We start with a helical minibinder of 64 residues, sitting against the strands and neighbouring loops of a thioesterase domain-containing protein from Actinomycetota. Every structure and every change in binding we discuss is computed by a predictive model rather than measured.

Here is the target: MDNTDLSSGLIGMLGIRVVSVDADSCVLSWTTGPEHFQPVGITHGGVFCAAVETAASIAAGAWFGDRGQVVGTSNHTEFLRPVREGTMTATAIPVHRGRSQQLWDVAITDEQGRLVSTGRVRLANLPG

And here is the starting binder: SEEEVRRGLEAVKKMPPHEVGRYYIRFYRAREAARAAGEIDDDLTPDELGREFLRALLRALRRR

The predicted pose of the binder on its target:
Amino acid sequence: MDNTDLSSGLIGMLGIRVVSVDADSCVLSWTTGPEHFQPVGITHGGVFCAAVETAASIAAGAWFGDRGQVVGTSNHTEFLRPVREGTMTATAIPVHRGRSQQLWDVAITDEQGRLVSTGRVRLANLPG
Amino acid sequence: SEEEVRRGLEAVKKMPPHEVGRYYIRFYRAREAARAAGEIDDDLTPDELGREFLRALLRALRRR
Repeated sequence: MDNTDLSSGLIGMLGIRVVSVDADSCVLSWTTGPEHFQPVGITHGGVFCAAVETAASIAAGAWFGDRGQVVGTSNHTEFLRPVREGTMTATAIPVHRGRSQQLWDVAITDEQGRLVSTGRVRLANLPG
Repeated sequence: SEEEVRRGLEAVKKMPPHEVGRYYIRFYRAREAARAAGEIDDDLTPDELGREFLRALLRALRRR
């Protein structure tokens, strides 16, 4: 996972950018709007899944560092508030960082500090 | 209390978004543990949960 260059692929198409990253956290941001909508006209749940996955993957990669690569193996994301438009912030915080696996929690908040979505991602450490 | 909710909201408005996110994660972890221990069995709406969060946040900040 490219921890700082999100300009291409799915994450680039979604407009998600890195605010900060270190070994113990990752913060992403994006502005959700019509290009993110599902057919009913609110932000597609998949957008939150993508943000959760990316925040966790970047943070996990930063923690694992030069030891190798990190890949997601499961993503459990809850959708707590419907959102149409606005700036979203995803914050990843570790639950467990082990030899072979990591587990990270992610919270997605809106501009007013309300919790929009929350997720937990399991990742495998792949030594290189 | 409602005063705690109001003051918690004011605190949230002054906090960096990632700090708010960190406190939400701690809040959810605490609720998960309490549920697993049989101490709670509620099913709060998002608004009710938001109010509970604001109360918990204010209490956490005051312990400093």

The binder's second helix makes most of the contacts. Near its beginning, P17 rests on target T89 and H18 on target V27. Further along, R22 lies against target I93, and I25 covers a patch of strand formed by target I93, D105, V106 and A107. Binder V20, together with V12 from the first helix, meets a target loop at G113. Y24 hydrogen-bonds to that loop's backbone at G113 and L115, while Y28 leans on target L115 and T118.

Then come the salt bridges: binder R29 with target D105, binder E32 with target R120, and binder D47, on the third helix, with target R81. Each mutant is built on the best design so far, which we call the baseline.

We begin with V20I and Y24F. Judged against the baseline, the pair confers greatly diminished predicted binding. Isoleucine adds bulk beside target G113, and phenylalanine lacks the hydroxyl that bonds to the loop backbone. Either could be costly, but the model cannot place this mutant reliably, so we have no new contacts to inspect.

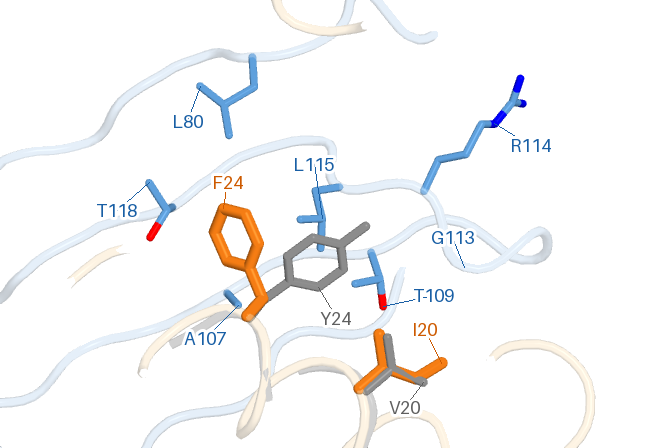
Y24F and V20I near target G113, R114 and L115, with old side chains in gray, new ones in orange and target residues in blue. Dashes in these pictures mark polar contacts in a single prediction; the text follows the consensus of the predictions, so the two can differ.

Should G21P and R29H be adopted, the target is expected to be held far more weakly. Binder G21 only grazes target T91, A107 and T109, and a proline here may distort the helix. Histidine, shorter than arginine and mostly neutral, would probably give up the salt bridge to target D105. No trustworthy bound structure emerges.

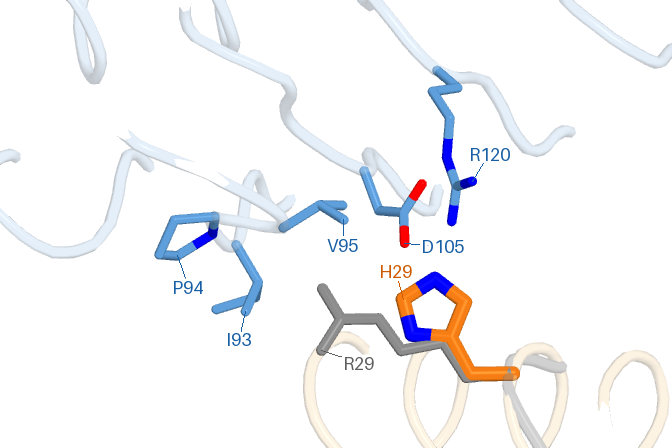
R29H overlaid on the baseline pose, near target P94, D105 and R120.

We try Y24F with R29V, and binding drops sharply, according to the model, again without a dependable placement. The substitutions remove the groups that bond to the target's loop and to its P94 and D105, although we cannot divide the blame between them.

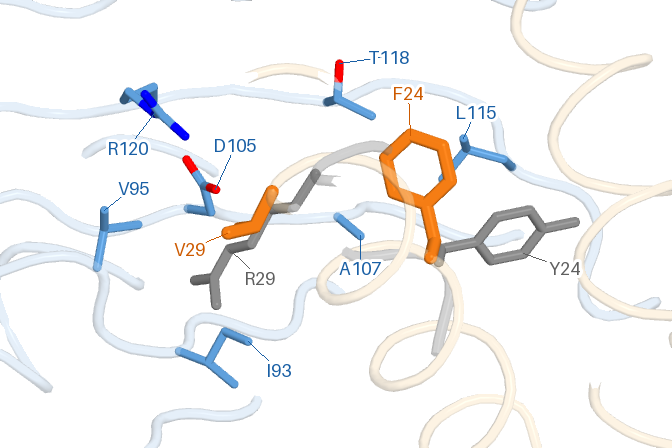
Y24F and R29V with target D105, A107, L115 and R120.

The Y28L mutant is predicted to bind the target more tightly than the baseline. Where tyrosine lies against target L115 and T118, leucine only brushes them. Binder Y24 also loses its hydrogen bonds to the loop and its packing against target R114, so the contacts do not explain the gain. We carry Y28L forward.

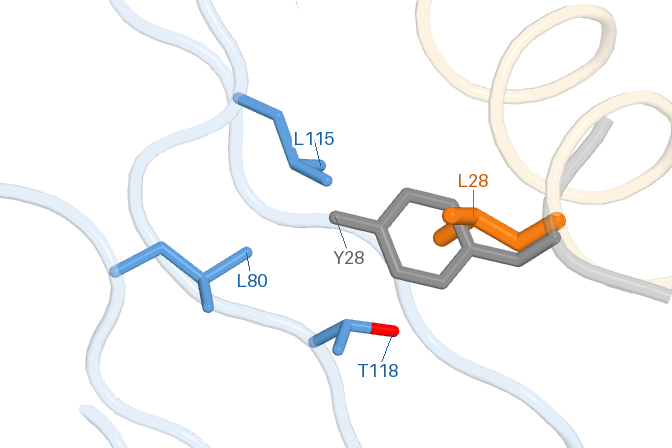
Y28L beside target L80, L115 and T118.

Judged against this new baseline, R29H alone confers diminished binding in the model. Histidine makes a hydrogen bond to target D105, but the salt bridge is gone, as is the bond to the backbone of target P94. Arginine's reach and charge seem worth having, even with the positive target R120 close by.

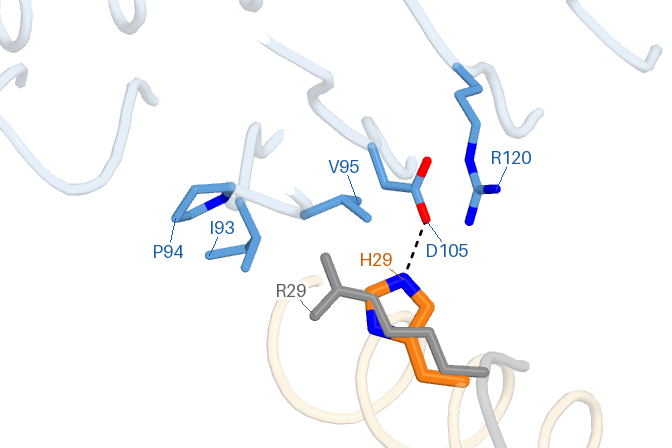
R29H among target I93, P94, D105 and R120.

If we adopt P17S and Y24W, the prediction is that the target will be held much more tightly. Serine keeps proline's contact with target T89 and adds hydrogen bonds to target T89 and T109, a natural match among hydroxyl-bearing residues. Tryptophan gives up tyrosine's packing on target T109, stays against L115 and restores a hydrogen bond to the backbone of G113. Either substitution may contribute, and both enter the baseline.

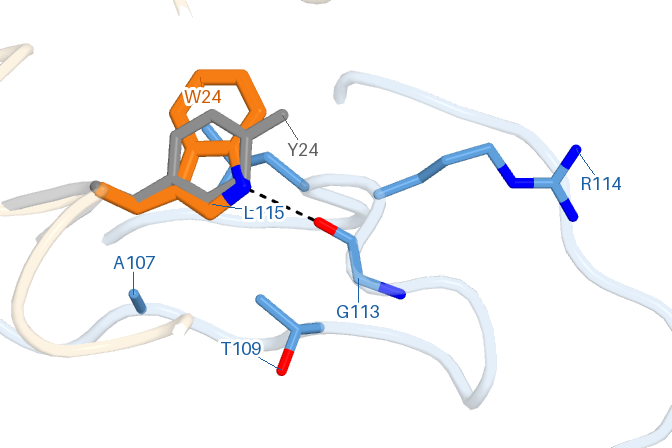
Y24W beside target T109, G113, R114 and L115.

Next we try V20L with R29K, and modelled binding falls steeply, leaving no reliable complex. Leucine may crowd target G113, where valine fits. Lysine keeps the positive charge, but it may be unable to replace arginine's branched head, which now engages target D105 and the backbone of I93 and P94 together.

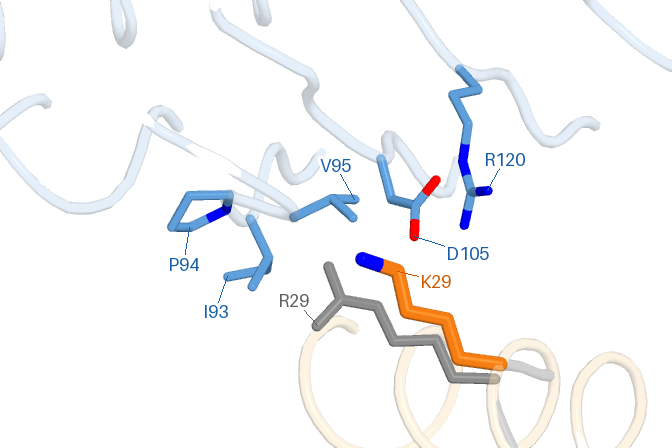
R29K overlaid on the baseline pose, near target I93, P94 and D105.

The V20F mutant is computed to bind far less tightly than the baseline. This time position 20 changes alone. Valine sits against target G113, which is essentially bare backbone, and an aromatic ring probably finds too little room there, though the model offers no firm structure to check.

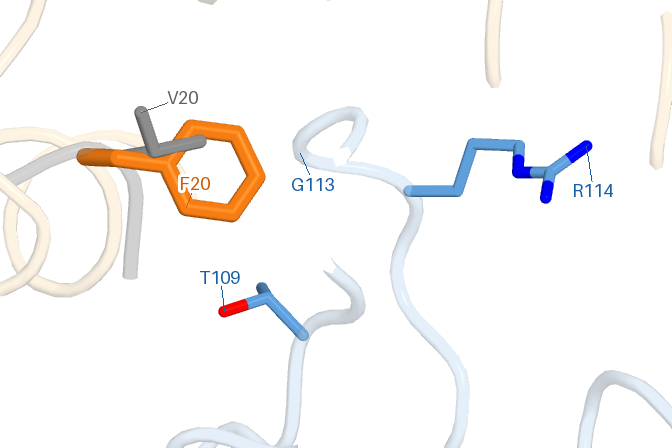
V20F overlaid on the baseline pose, near target T109, G113 and R114.

Compared with the baseline, W24T confers much weaker predicted binding, and the binder's position becomes uncertain. Threonine is presumably too short to cover target L115 or reach the backbone of target G113 as tryptophan does.

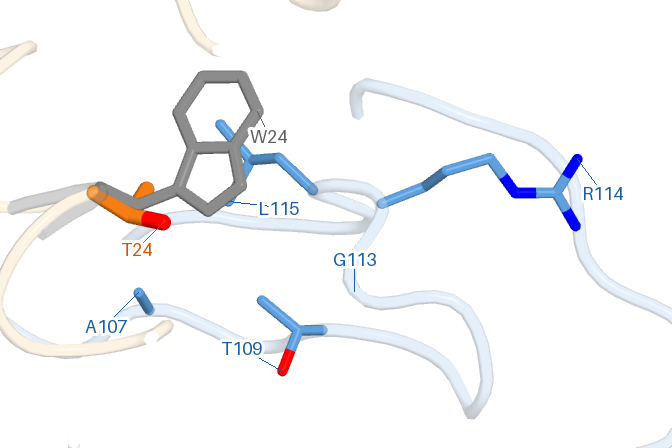
W24T with target T109, G113 and L115.

Should we take I25R, the model expects the target to be held far more loosely, and it finds no convincing fit. Isoleucine lies on a largely nonpolar patch around target I93, V106 and A107. Burying a long, charged side chain there is likely to be expensive, even with the acidic target D105 nearby.

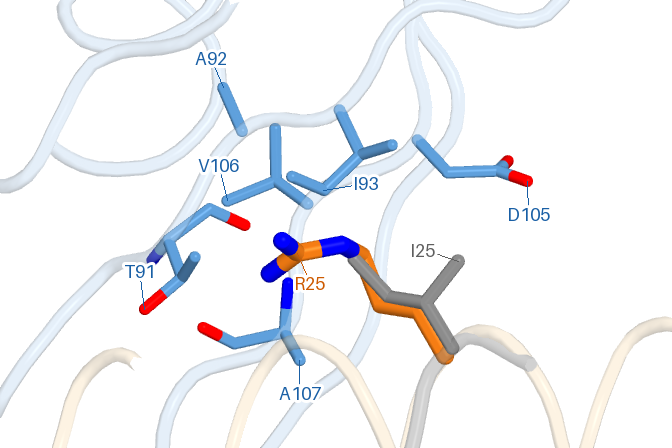
I25R overlaid on the baseline pose, near target I93, D105, V106 and A107.

We try V12I and I25Q together; predicted binding drops a long way. Binder V12 makes only glancing contact with target Q112 and G113, whereas I25 is well packed on the strands. That makes the polar glutamine the likelier culprit, but with paired substitutions and no dependable structure, this remains an inference.

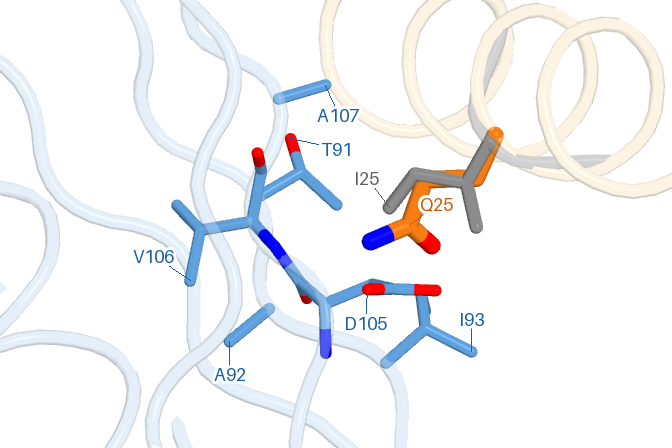
I25Q overlaid on the baseline pose, near target I93, D105 and A107.

The H18Y mutant binds much less tightly than the baseline, by the model's estimate. Histidine rests on target V27, and tyrosine's longer ring may not fit in the same space. The mutant cannot be positioned well enough to tell.

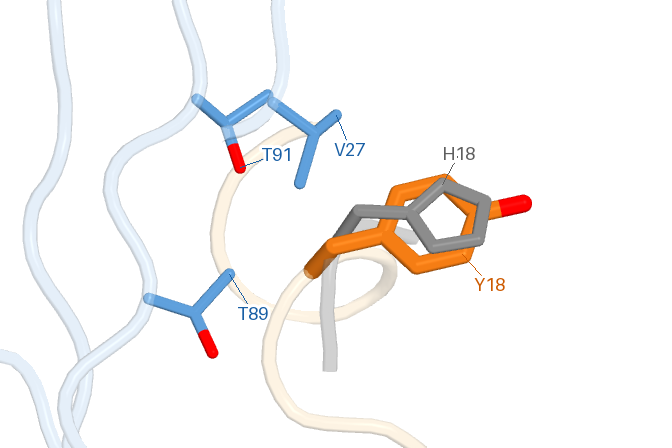
H18Y beside target V27, T89 and T91.

Judged against the baseline, R22E confers essentially no change in predicted binding. Glutamate loses arginine's hydrogen bond to target S25 but still lies against target I93. In this setting, neither that bond nor the positive charge appears essential. With nothing gained, the baseline keeps R22.

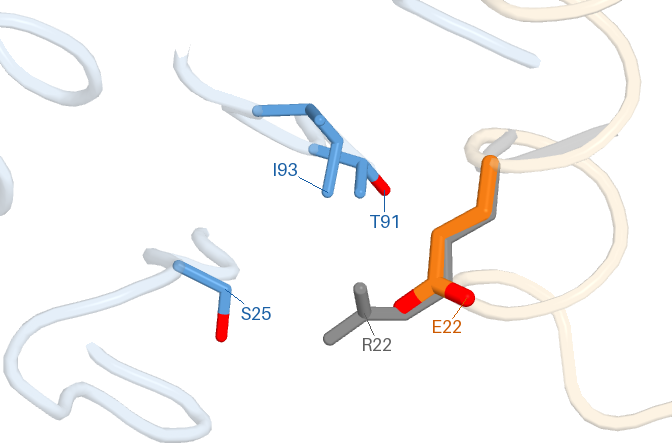
R22E beside target S25, T91 and I93.

If R22G and L28A are adopted, we can expect a far weaker hold on the target. Glycine loses the contacts with target S25 and I93 and merely skims T91. Alanine makes no lasting contact, whereas leucine in this baseline rests on target T118, and binder P46 also stops packing against target R81. Trimming both side chains probably removes too much support, and glycine may loosen the helix as well.

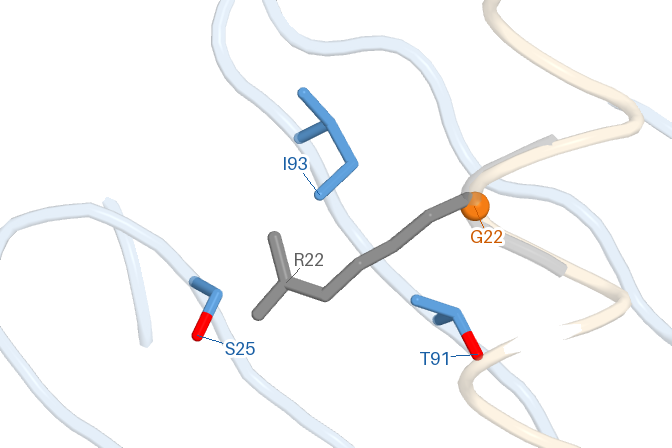
R22G with target S25, T91 and I93.

We try R22W with I25Y, and binding falls heavily, according to the model. Both original side chains touch target I93, so large rings on successive turns of the helix may compete for space over that strand. No credible bound arrangement is available to confirm it.

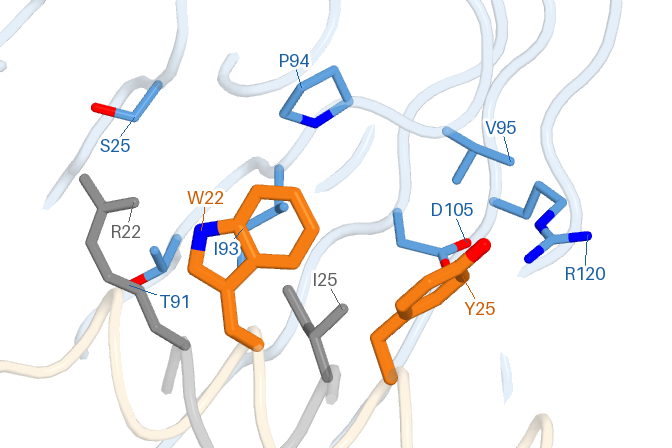
I25Y and R22W near target S25, T91, I93 and D105.

The mutant carrying V12M and G21N is predicted to bind more tightly than the baseline. Methionine settles against target G113, which V12 hardly reaches. Asparagine fills the space glycine leaves over target T91, A107 and T109, hydrogen-bonding to both threonines and to the backbone of target T89 and A107. An amide suits this patch because it can both donate and accept hydrogen bonds.

In exchange, binder S17 loses its bonds to target T89 and T109, and binder V20 comes off target G113. The gain belongs to the pair, and we carry both substitutions forward.

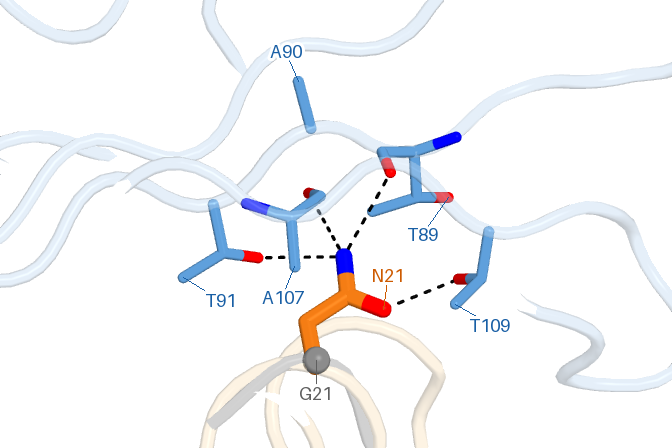
G21N among target T89, T91, A107 and T109.

Set against this updated baseline, R22E confers greatly diminished predicted binding, with no secure placement. Remember that the same substitution is neutral before M12 and N21 arrive. Arginine touches target S25 and I93 in both settings, so its contacts do not explain the difference. Tolerance in one background need not transfer to another.

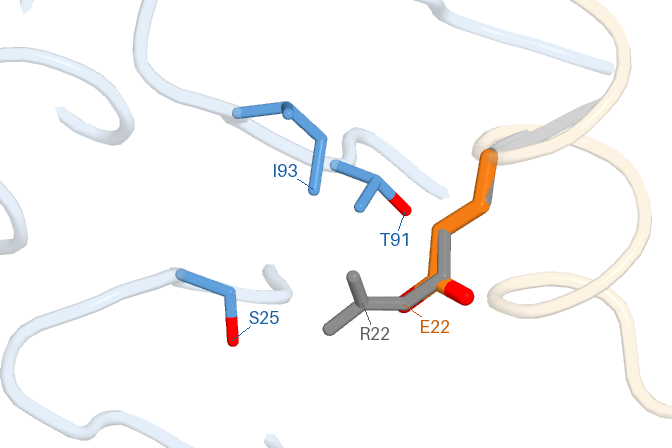
R22E overlaid on the baseline pose, near target S25, T91 and I93.

Should R22A and I25L be adopted, the target is predicted to be held about equally tightly. Alanine gives up the contacts with target S25 and I93, while leucine covers the same target patch as isoleucine. This suggests that a similar aliphatic side chain can serve at binder position 25, and that R22 is dispensable, at least in this pairing. The baseline stays.

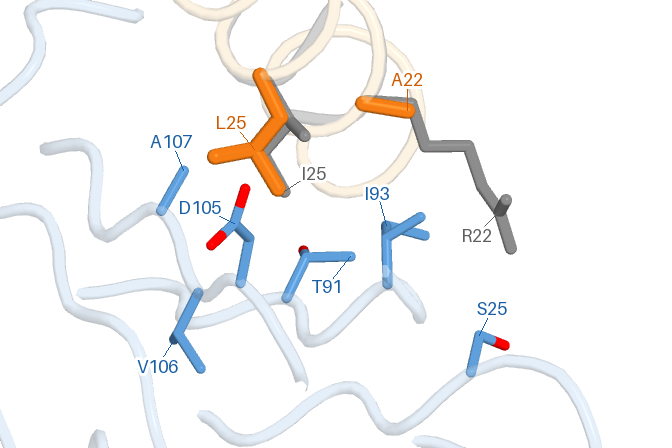
I25L and R22A with target S25, I93, D105, V106 and A107.

We try S17P with N21A, and binding holds roughly steady in the model. Alanine loses asparagine's hydrogen bonds but still touches target T91. Proline trades serine's contact with target T89 for packing on E111 and a bond from its own backbone to T109. Binder V20 regains target G113, while binder I25 and P46 lose their packing on target V106 and R81, respectively. These shifts may offset one another, or asparagine's bonds may matter less than they appear to. Neither substitution is kept.

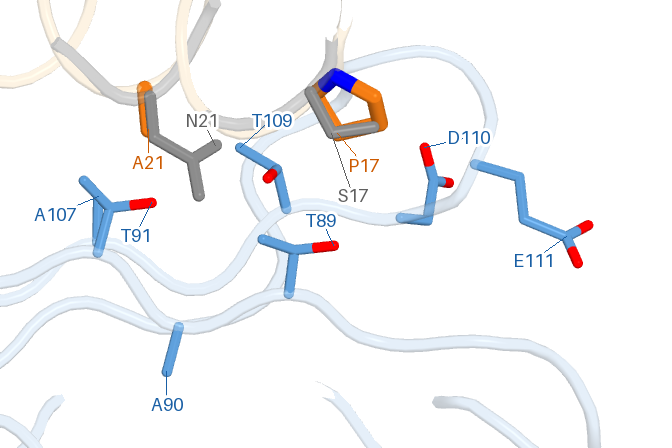
N21A and S17P near target T89, T91, T109 and E111.

The best design overall therefore carries V12M, P17S, G21N, Y24W and Y28L. It is predicted to bind far better than the starting design, and its interface is modelled with confidence.

Here is its sequence: SEEEVRRGLEAMKKMPSHEVNRYWIRFLRAREAARAAGEIDDDLTPDELGREFLRALLRALRRR

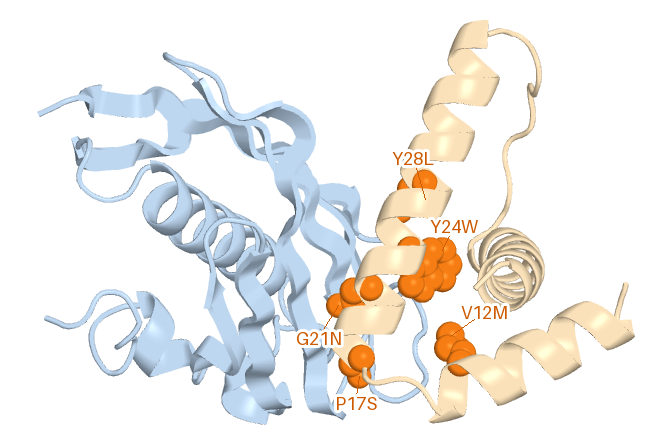
The whole final complex, with the target in pale blue, the binder in pale orange and the side chains that differ from the start as orange spheres.

So what does this target want from a binder? The predictions favor a helix laid across its strands, with isoleucine or perhaps leucine at binder position 25, covering target I93, V106 and A107. They favor arginine at 29, reaching both target D105 and the nearby backbone, and a large ring that can donate a hydrogen bond at 24, with tryptophan meeting the target's G113 and L115. The salt bridges from binder E32 and D47 are still present, though no mutant tests them.

Toward the target's threonines, small or modestly sized side chains fare well: serine at 17 with asparagine at 21, or proline with alanine about equally. Methionine at 12, which arrives together with that asparagine, reaches the target loop. Leucine is preferred to tyrosine at 28, histidine to tyrosine at 18, and valine to phenylalanine at 20. Position 22 depends on its surroundings, and arginine is the safer choice.

The predictions argue against added bulk at 18 or 20, a short side chain at 24, a positive charge at 25 and any of the tested replacements for R29. On the weaker evidence of paired substitutions, they also discourage proline at 21, polar or aromatic residues at 25, and cutting back 22 and 28 together.